# Shaping a minibinder against an ACT domain

The target is an ACT domain-containing protein from Acuticoccus sediminis: MNIIRFLSQDPTDDVMKVLGCLRRMNFALHDLTVTPGGGGRFRVRLEYEPDGILSADTFVARVATFHGIESVAASVVGSEEATLVAAPACGMAATARGAARGG

The starting design is a 91-residue minibinder: EDFTIRIKRDGDKYKIFIYFGNNELLIIIKKADDIKKIREALRFVFKYYPIFRDVPDKNEDKAKKFMQKLYENLKKEFGKDKNVKIIFEKQ

Here is the predicted structure of the unmutated complex.
Amino acid sequence: MNIIRFLSQDPTDDVMKVLGCLRRMNFALHDLTVTPGGGGRFRVRLEYEPDGILSADTFVARVATFHGIESVAASVVGSEEATLVAAPACGMAATARGAARGG
Amino acid sequence: EDFTIRIKRDGDKYKIFIYFGNNELLIIIKKADDIKKIREALRFVFKYYPIFRDVPDKNEDKAKKFMQKLYENLKKEFGKDKNVKIIFEKQ
């Protein structure tokens, strides 16, 4: 079971784009939460099962390229650590991945 | 509590919980046929509540009114679909 987390200022649009991407990759949705995160942003957490030919890394990288999606982090259920996804074309929205124990 | 959405898989069903203030609205999608029906329901929910920050000052009467209005519109849109059940928690 994989987890992706991100911040969004427009979850109405951003969640729809992410779920569309999930569907196109034939991944199974297990759990999704959208909660206020302060500063006009919402925290989104998605649990999914990557059962398709494409990898979970491909899905995470694709989500990180979406306009307005920030601070993408990926992890696996049962791991207490998250790996921040550094989008080369996007500005850093959160602390570098060495801020926790991902390193 | 602010406007919160949670989607949880429960066997062959998906449950969409919508929380606002002390209110809970539940959408049950009985045939978890891909994620298409979930997206349809979420599009409707997000379309109806474009501003999650509309009630920052814990106005419970306003929160209940928003949830009631959302419930009525969901019933109007999905009430004929046998695979969708909508439950609004009475408070």

The site has two parts. The binder's first strand pairs with a target strand running from L29 to P36, while its first helix lies against the target helix spanning P11 to R23. All structures and effects on binding here are a model's informed guesses, not measurements.

Each step changes binder residues in the working design, the best so far, and is compared with it.

## The helix face and the paired strand

What happens with I38W, L42F and F52M, all in the binder's helix? The design is predicted to bind more weakly. W38 keeps isoleucine's contact with target L29 and adds L19, the new phenylalanine reaches target V15 and L32 as well as M16, and position 52 makes no lasting contact either way. The aromatic rings may crowd the interface, though no single change can be blamed.

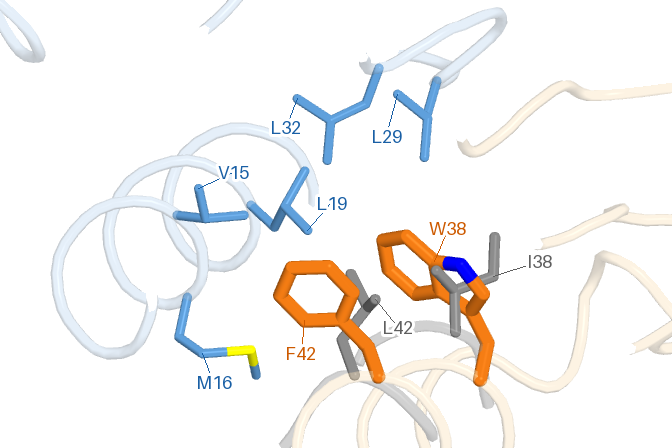
Binder changes L42F and I38W, with old side chains gray, new ones orange, and target V15, M16, L19, L29 and L32 blue. Only one of the repeated predictions is pictured each time, with dashes for its possible hydrogen bonds; the text counts only contacts that most of the models share.

How about I7L and Y14I in the strands, with F46H in the helix? The calculation disfavors them. L7 preserves the contacts with target L32, but I14 loses tyrosine's hydrogen bond to the target L29 backbone and only grazes that residue. F46 covered target P11, T12, V15 and M16, whereas the more polar H46 just brushes T12. Either loss could matter.

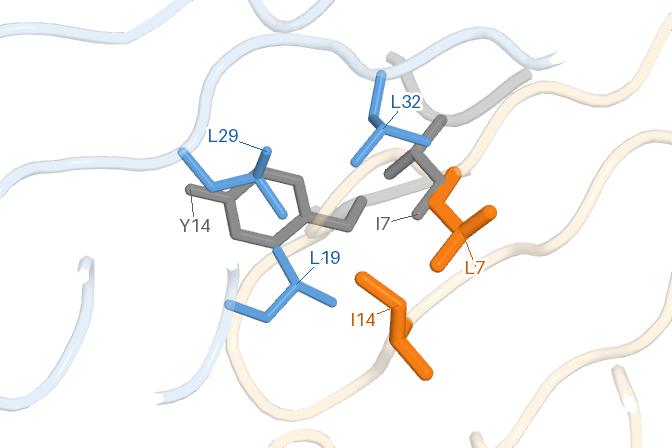
Binder changes I7L and Y14I beside target L19, L29 and L32.

Does P50M, farther along the helix, make a difference? It is predicted to bind more tightly, and M50 joins the working design. Proline had no lasting target contact and methionine only skims target T12, so contacts explain little. Proline lacks the backbone NH that helices use for hydrogen bonding, and replacing it may steady this one.

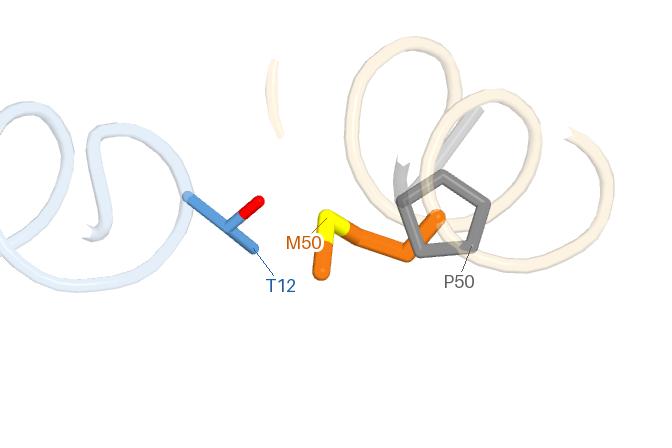
Binder change P50M near target T12.

What follows from R6Q, I7E and Y14H in the strands? Predicted binding is far weaker. The model cannot place the binder reliably, so the new contacts are unknown. The old side chains supplied a salt bridge to target D31 and packing against L32 and L29. Putting a charge beside L32 is one plausible cost among several.

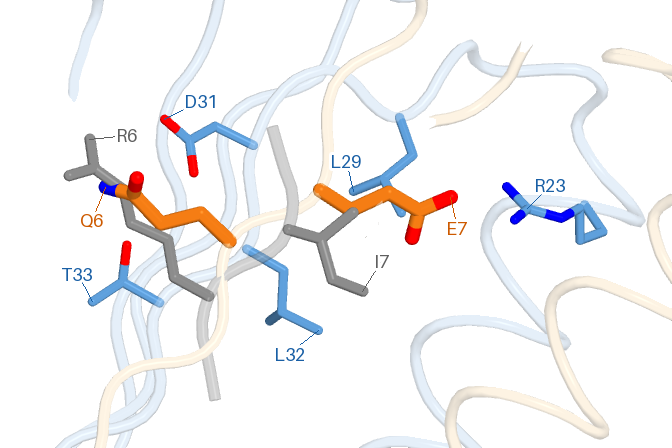
Binder changes I7E and R6Q with target R23, L29, D31, L32 and T33.

Now consider F3I in the opening loop, R9A in the first strand and R39Q in the helix: how do they fare? The calculation favors the trio, and all three are carried forward. I3 settles against target F42, which phenylalanine only brushed. A9 retains the backbone hydrogen bond and packing with target H30. Where arginine lay against target L19 and G20, Q39 contacts M16 and L19 and hydrogen-bonds to the M16 backbone. The gain comes despite binder Y14 losing its hydrogen bond, and cannot be assigned to one change.

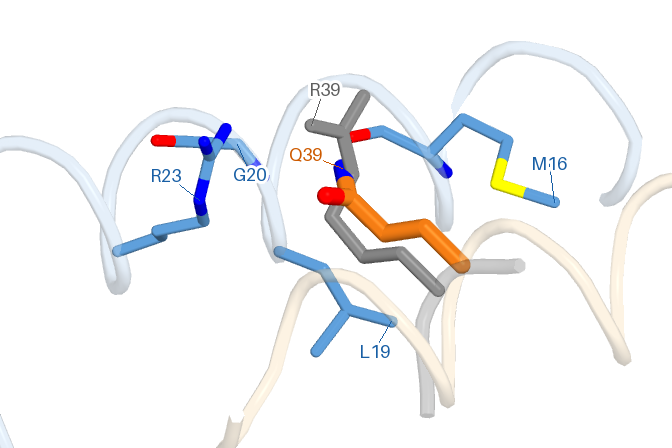
Binder change R39Q beside target M16, L19, G20 and R23.

## Around target L19 and R23

What do Y14F in the second strand and I35V and Q39F in the helix do together? They are strongly disfavored by the calculation. F14 still meets target L29, but V35 keeps only R23 from isoleucine's cluster of target L19, L22, R23 and L29. F39 retains its packing but cannot hydrogen-bond to the M16 backbone. Despite some new contacts elsewhere, these losses probably hurt.

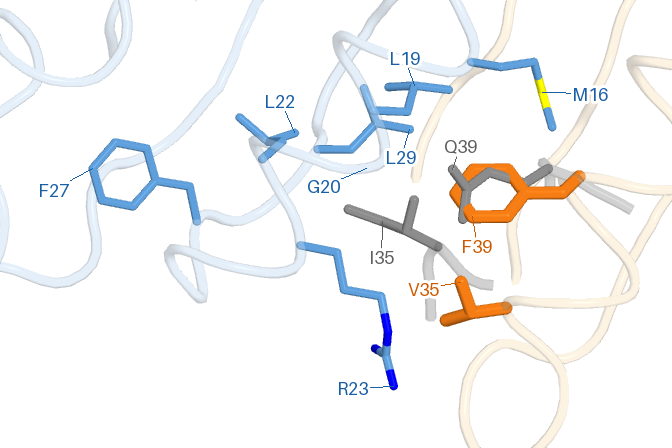
Binder changes Q39F and I35V among target M16, L19, G20, L22, R23, F27 and L29.

What about K36L, one position along the helix? Predicted binding is essentially unchanged, and K36 stays. Lysine puts a positive charge near target R23, and leucine removes it while still touching R23. The repulsion seems to cost little, perhaps because both flexible side chains can turn their charges toward water.

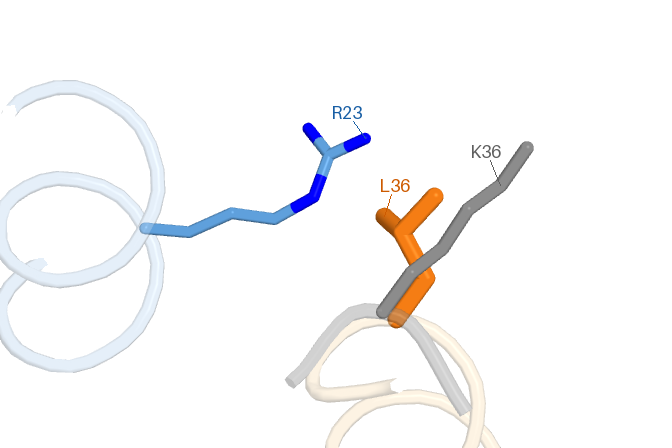
Binder change K36L next to target R23.

Where do T4E in the first strand and I35F and Y49F in the helix lead? The calculation sees little difference, so the working design stands. E4 makes firmer contact with target T35, while F49 gives up tyrosine's faint touch on target F42. F35 covers the same four target residues as isoleucine, and binder D33 gains a backbone hydrogen bond to R23. Position 35 appears to accept a larger hydrophobic group, although effects could cancel.

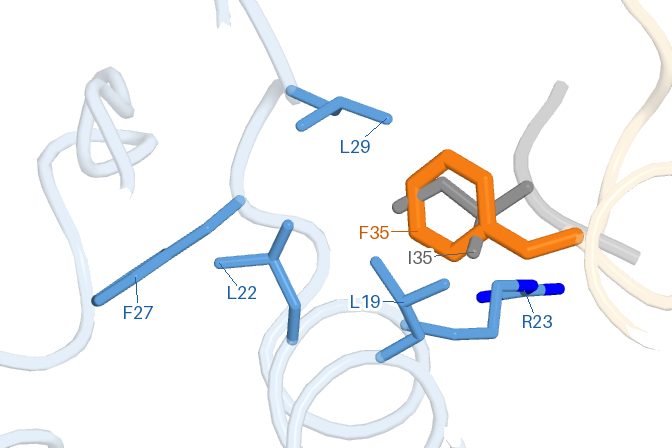
Binder change I35F with target L19, L22, R23, F27 and L29.

How does Q39T fare on its own? Weaker binding is predicted. Threonine still touches target M16 and L19, but the hydrogen bond to the M16 backbone disappears, as does binder I3's contact with target F42. Glutamine's length probably lets its amide reach a backbone that the shorter side chain cannot.

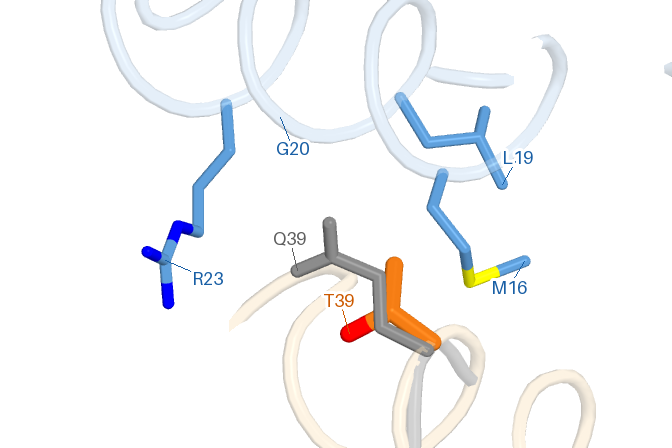
Binder change Q39T beside target M16, L19, G20 and R23.

## The opening loop and the strand beside it

What does D2I do in the binder's opening loop? The calculation disfavors it. Aspartate rests against target P36 and F42, whereas isoleucine keeps only P36, and neighboring I3 also loses F42. A greasier side chain need not pack better, and this one may shift the loop.

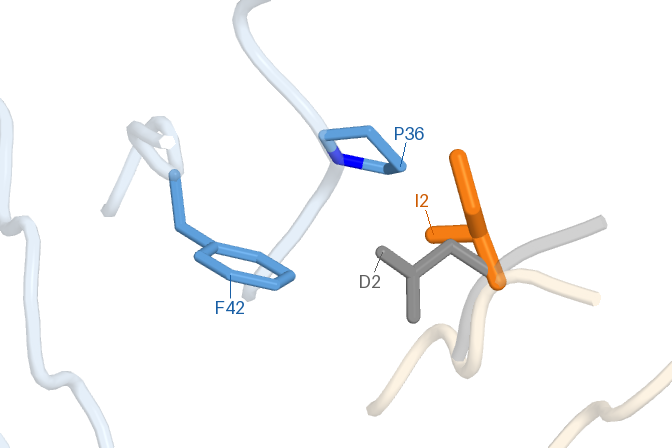
Binder change D2I near target P36 and F42.

And if I5D and Y14F in the strands are combined with F46L in the helix? The design is predicted to bind much more weakly. D5 keeps the backbone hydrogen bond to target V34 but loses the packing against it. F14 still touches target L29, while L46 holds T12 and lets go of P11. New contacts from binder M50 and R53 do not compensate. A charge beside nonpolar V34 is a reasonable suspect, though it is not tested alone.

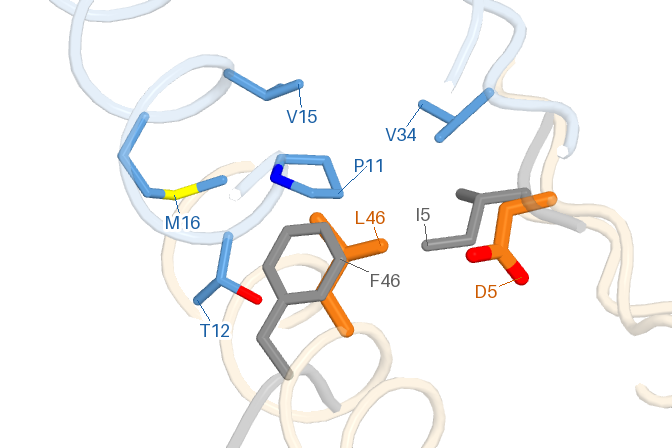
Binder changes F46L and I5D with target P11, T12, V15, M16 and V34.

What does D2N, which keeps the shape but drops the charge, bring? It is predicted to bind more weakly. Asparagine only grazes target P36 and no longer rests on F42. Aspartate's charge may help position the loop, but the contacts show no charged partner on the target to explain this.

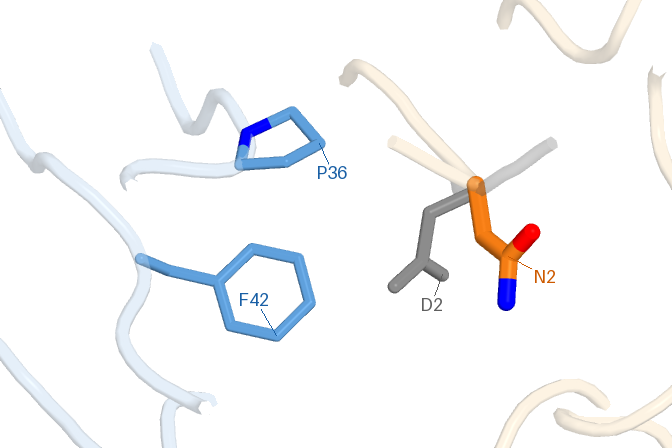
Binder change D2N near target P36 and F42.

Does I5V, the removal of one carbon, register? It does, with weaker predicted binding. The backbone hydrogen bond to target V34 survives, but side-chain packing there is lost, along with binder I3's contact with target F42. As with aspartate, strand pairing remains, which suggests that isoleucine's nonpolar reach adds something of its own.

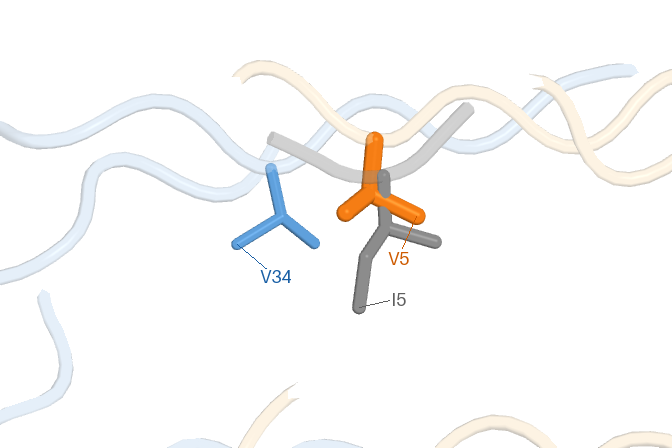
Binder change I5V beside target V34.

## From target D31 across to the helix

What comes of R6E in the first strand with I35T and L42V in the helix? The calculation strongly disfavors this step. The salt bridge to target D31 becomes a meeting of two negative charges. Binder T35 leaves the hydrophobic cluster and only brushes R23, although V42 sits more firmly on target M16. Both repulsion and lost packing are likely contributors.

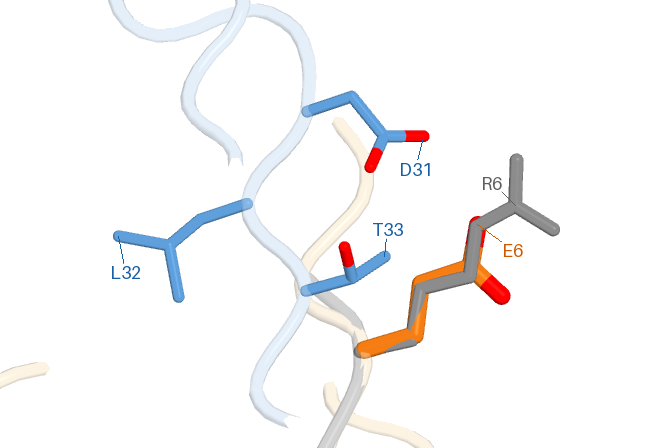
Binder change R6E with target D31, L32 and T33.

What is the effect of Y14E alone, in the second strand? Predicted binding becomes far weaker. Glutamate scarcely reaches target L29, where tyrosine lay, and a new salt bridge from binder K8 to target D31 does not make up for it. A broad ring probably covers this leucine better than a charged group can.

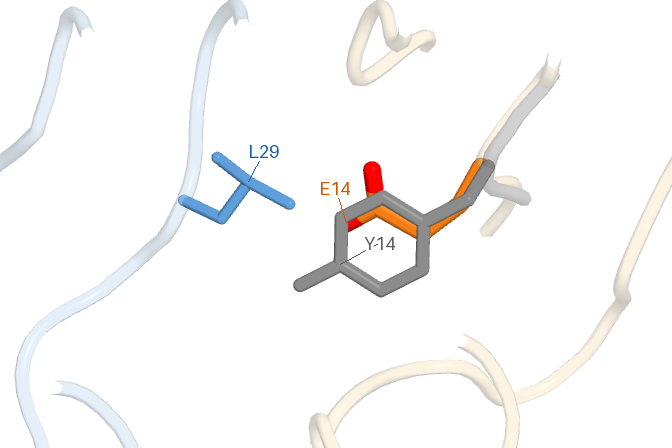
Binder change Y14E beside target L29.

How do D2S, Y14L and Q39N fare across loop, strand and helix? Much weaker binding is predicted. S2 keeps target P36 but loses F42, and L14 makes only glancing contact with L29. N39, one carbon shorter than glutamine, touches M16 but loses L19 and the hydrogen bond. Binder R43 gains a salt bridge to target D13, yet the scattered losses seem to outweigh it.

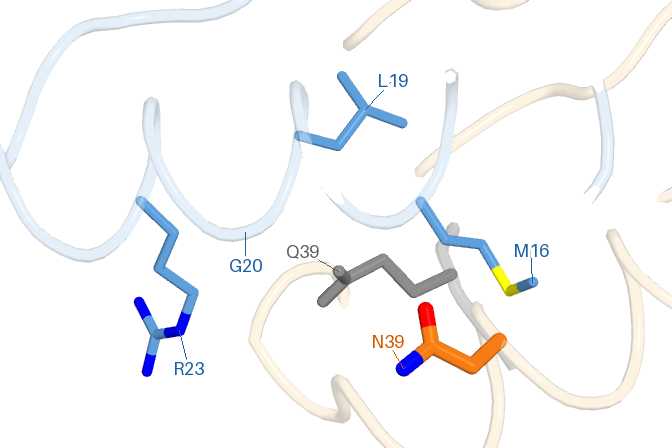
Binder change Q39N beside target M16, L19, G20 and R23.

## The whole interface

The best design carries F3I, R9A, R39Q and P50M, has a confidently modelled interface, and is predicted to bind far more tightly than the start: EDITIRIKADGDKYKIFIYFGNNELLIIIKKADDIKKIQEALRFVFKYYMIFRDVPDKNEDKAKKFMQKLYENLKKEFGKDKNVKIIFEKQ

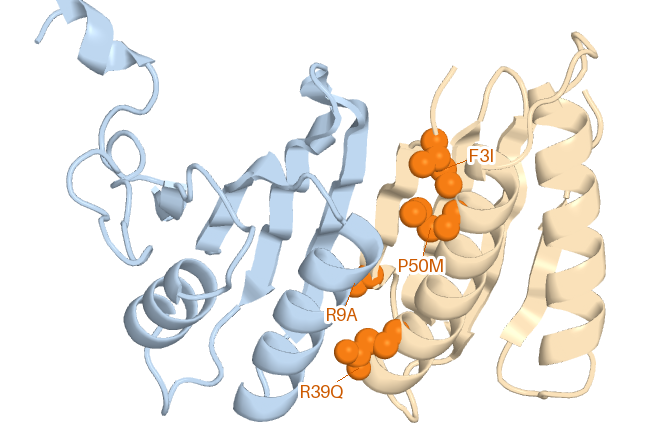
The final complex, with the target pale blue, the binder pale orange and side chains that differ from the start as orange spheres.

The predictions favor a binder strand whose positions 5, 7 and 9 pair with the backbone of target V34, L32 and H30. Isoleucine supplies the packing at 5 and 7, alanine suffices at 9, and R6 complements target D31. Nearby, binder D2 and I3 rest on target F42, and Y14 covers L29. Every design replacing that tyrosine fares worse, though only glutamate is tried alone.

On the helix, the predictions favor a sizeable hydrophobic residue at 35 against target L19, L22, R23 and L29, glutamine at 39 to reach the M16 backbone, and methionine over proline at 50. F46 is retained over target P11 and T12, while position 36 accepts lysine or leucine.

The calculation argues against shortening side chains at 5 or 39, replacing D2, or putting glutamate at 14. With less certainty, since these changes come in groups, it also disfavors acids at 5, 6 or 7, smaller residues at 35 or 46, and added aromatic bulk at 38 and 42.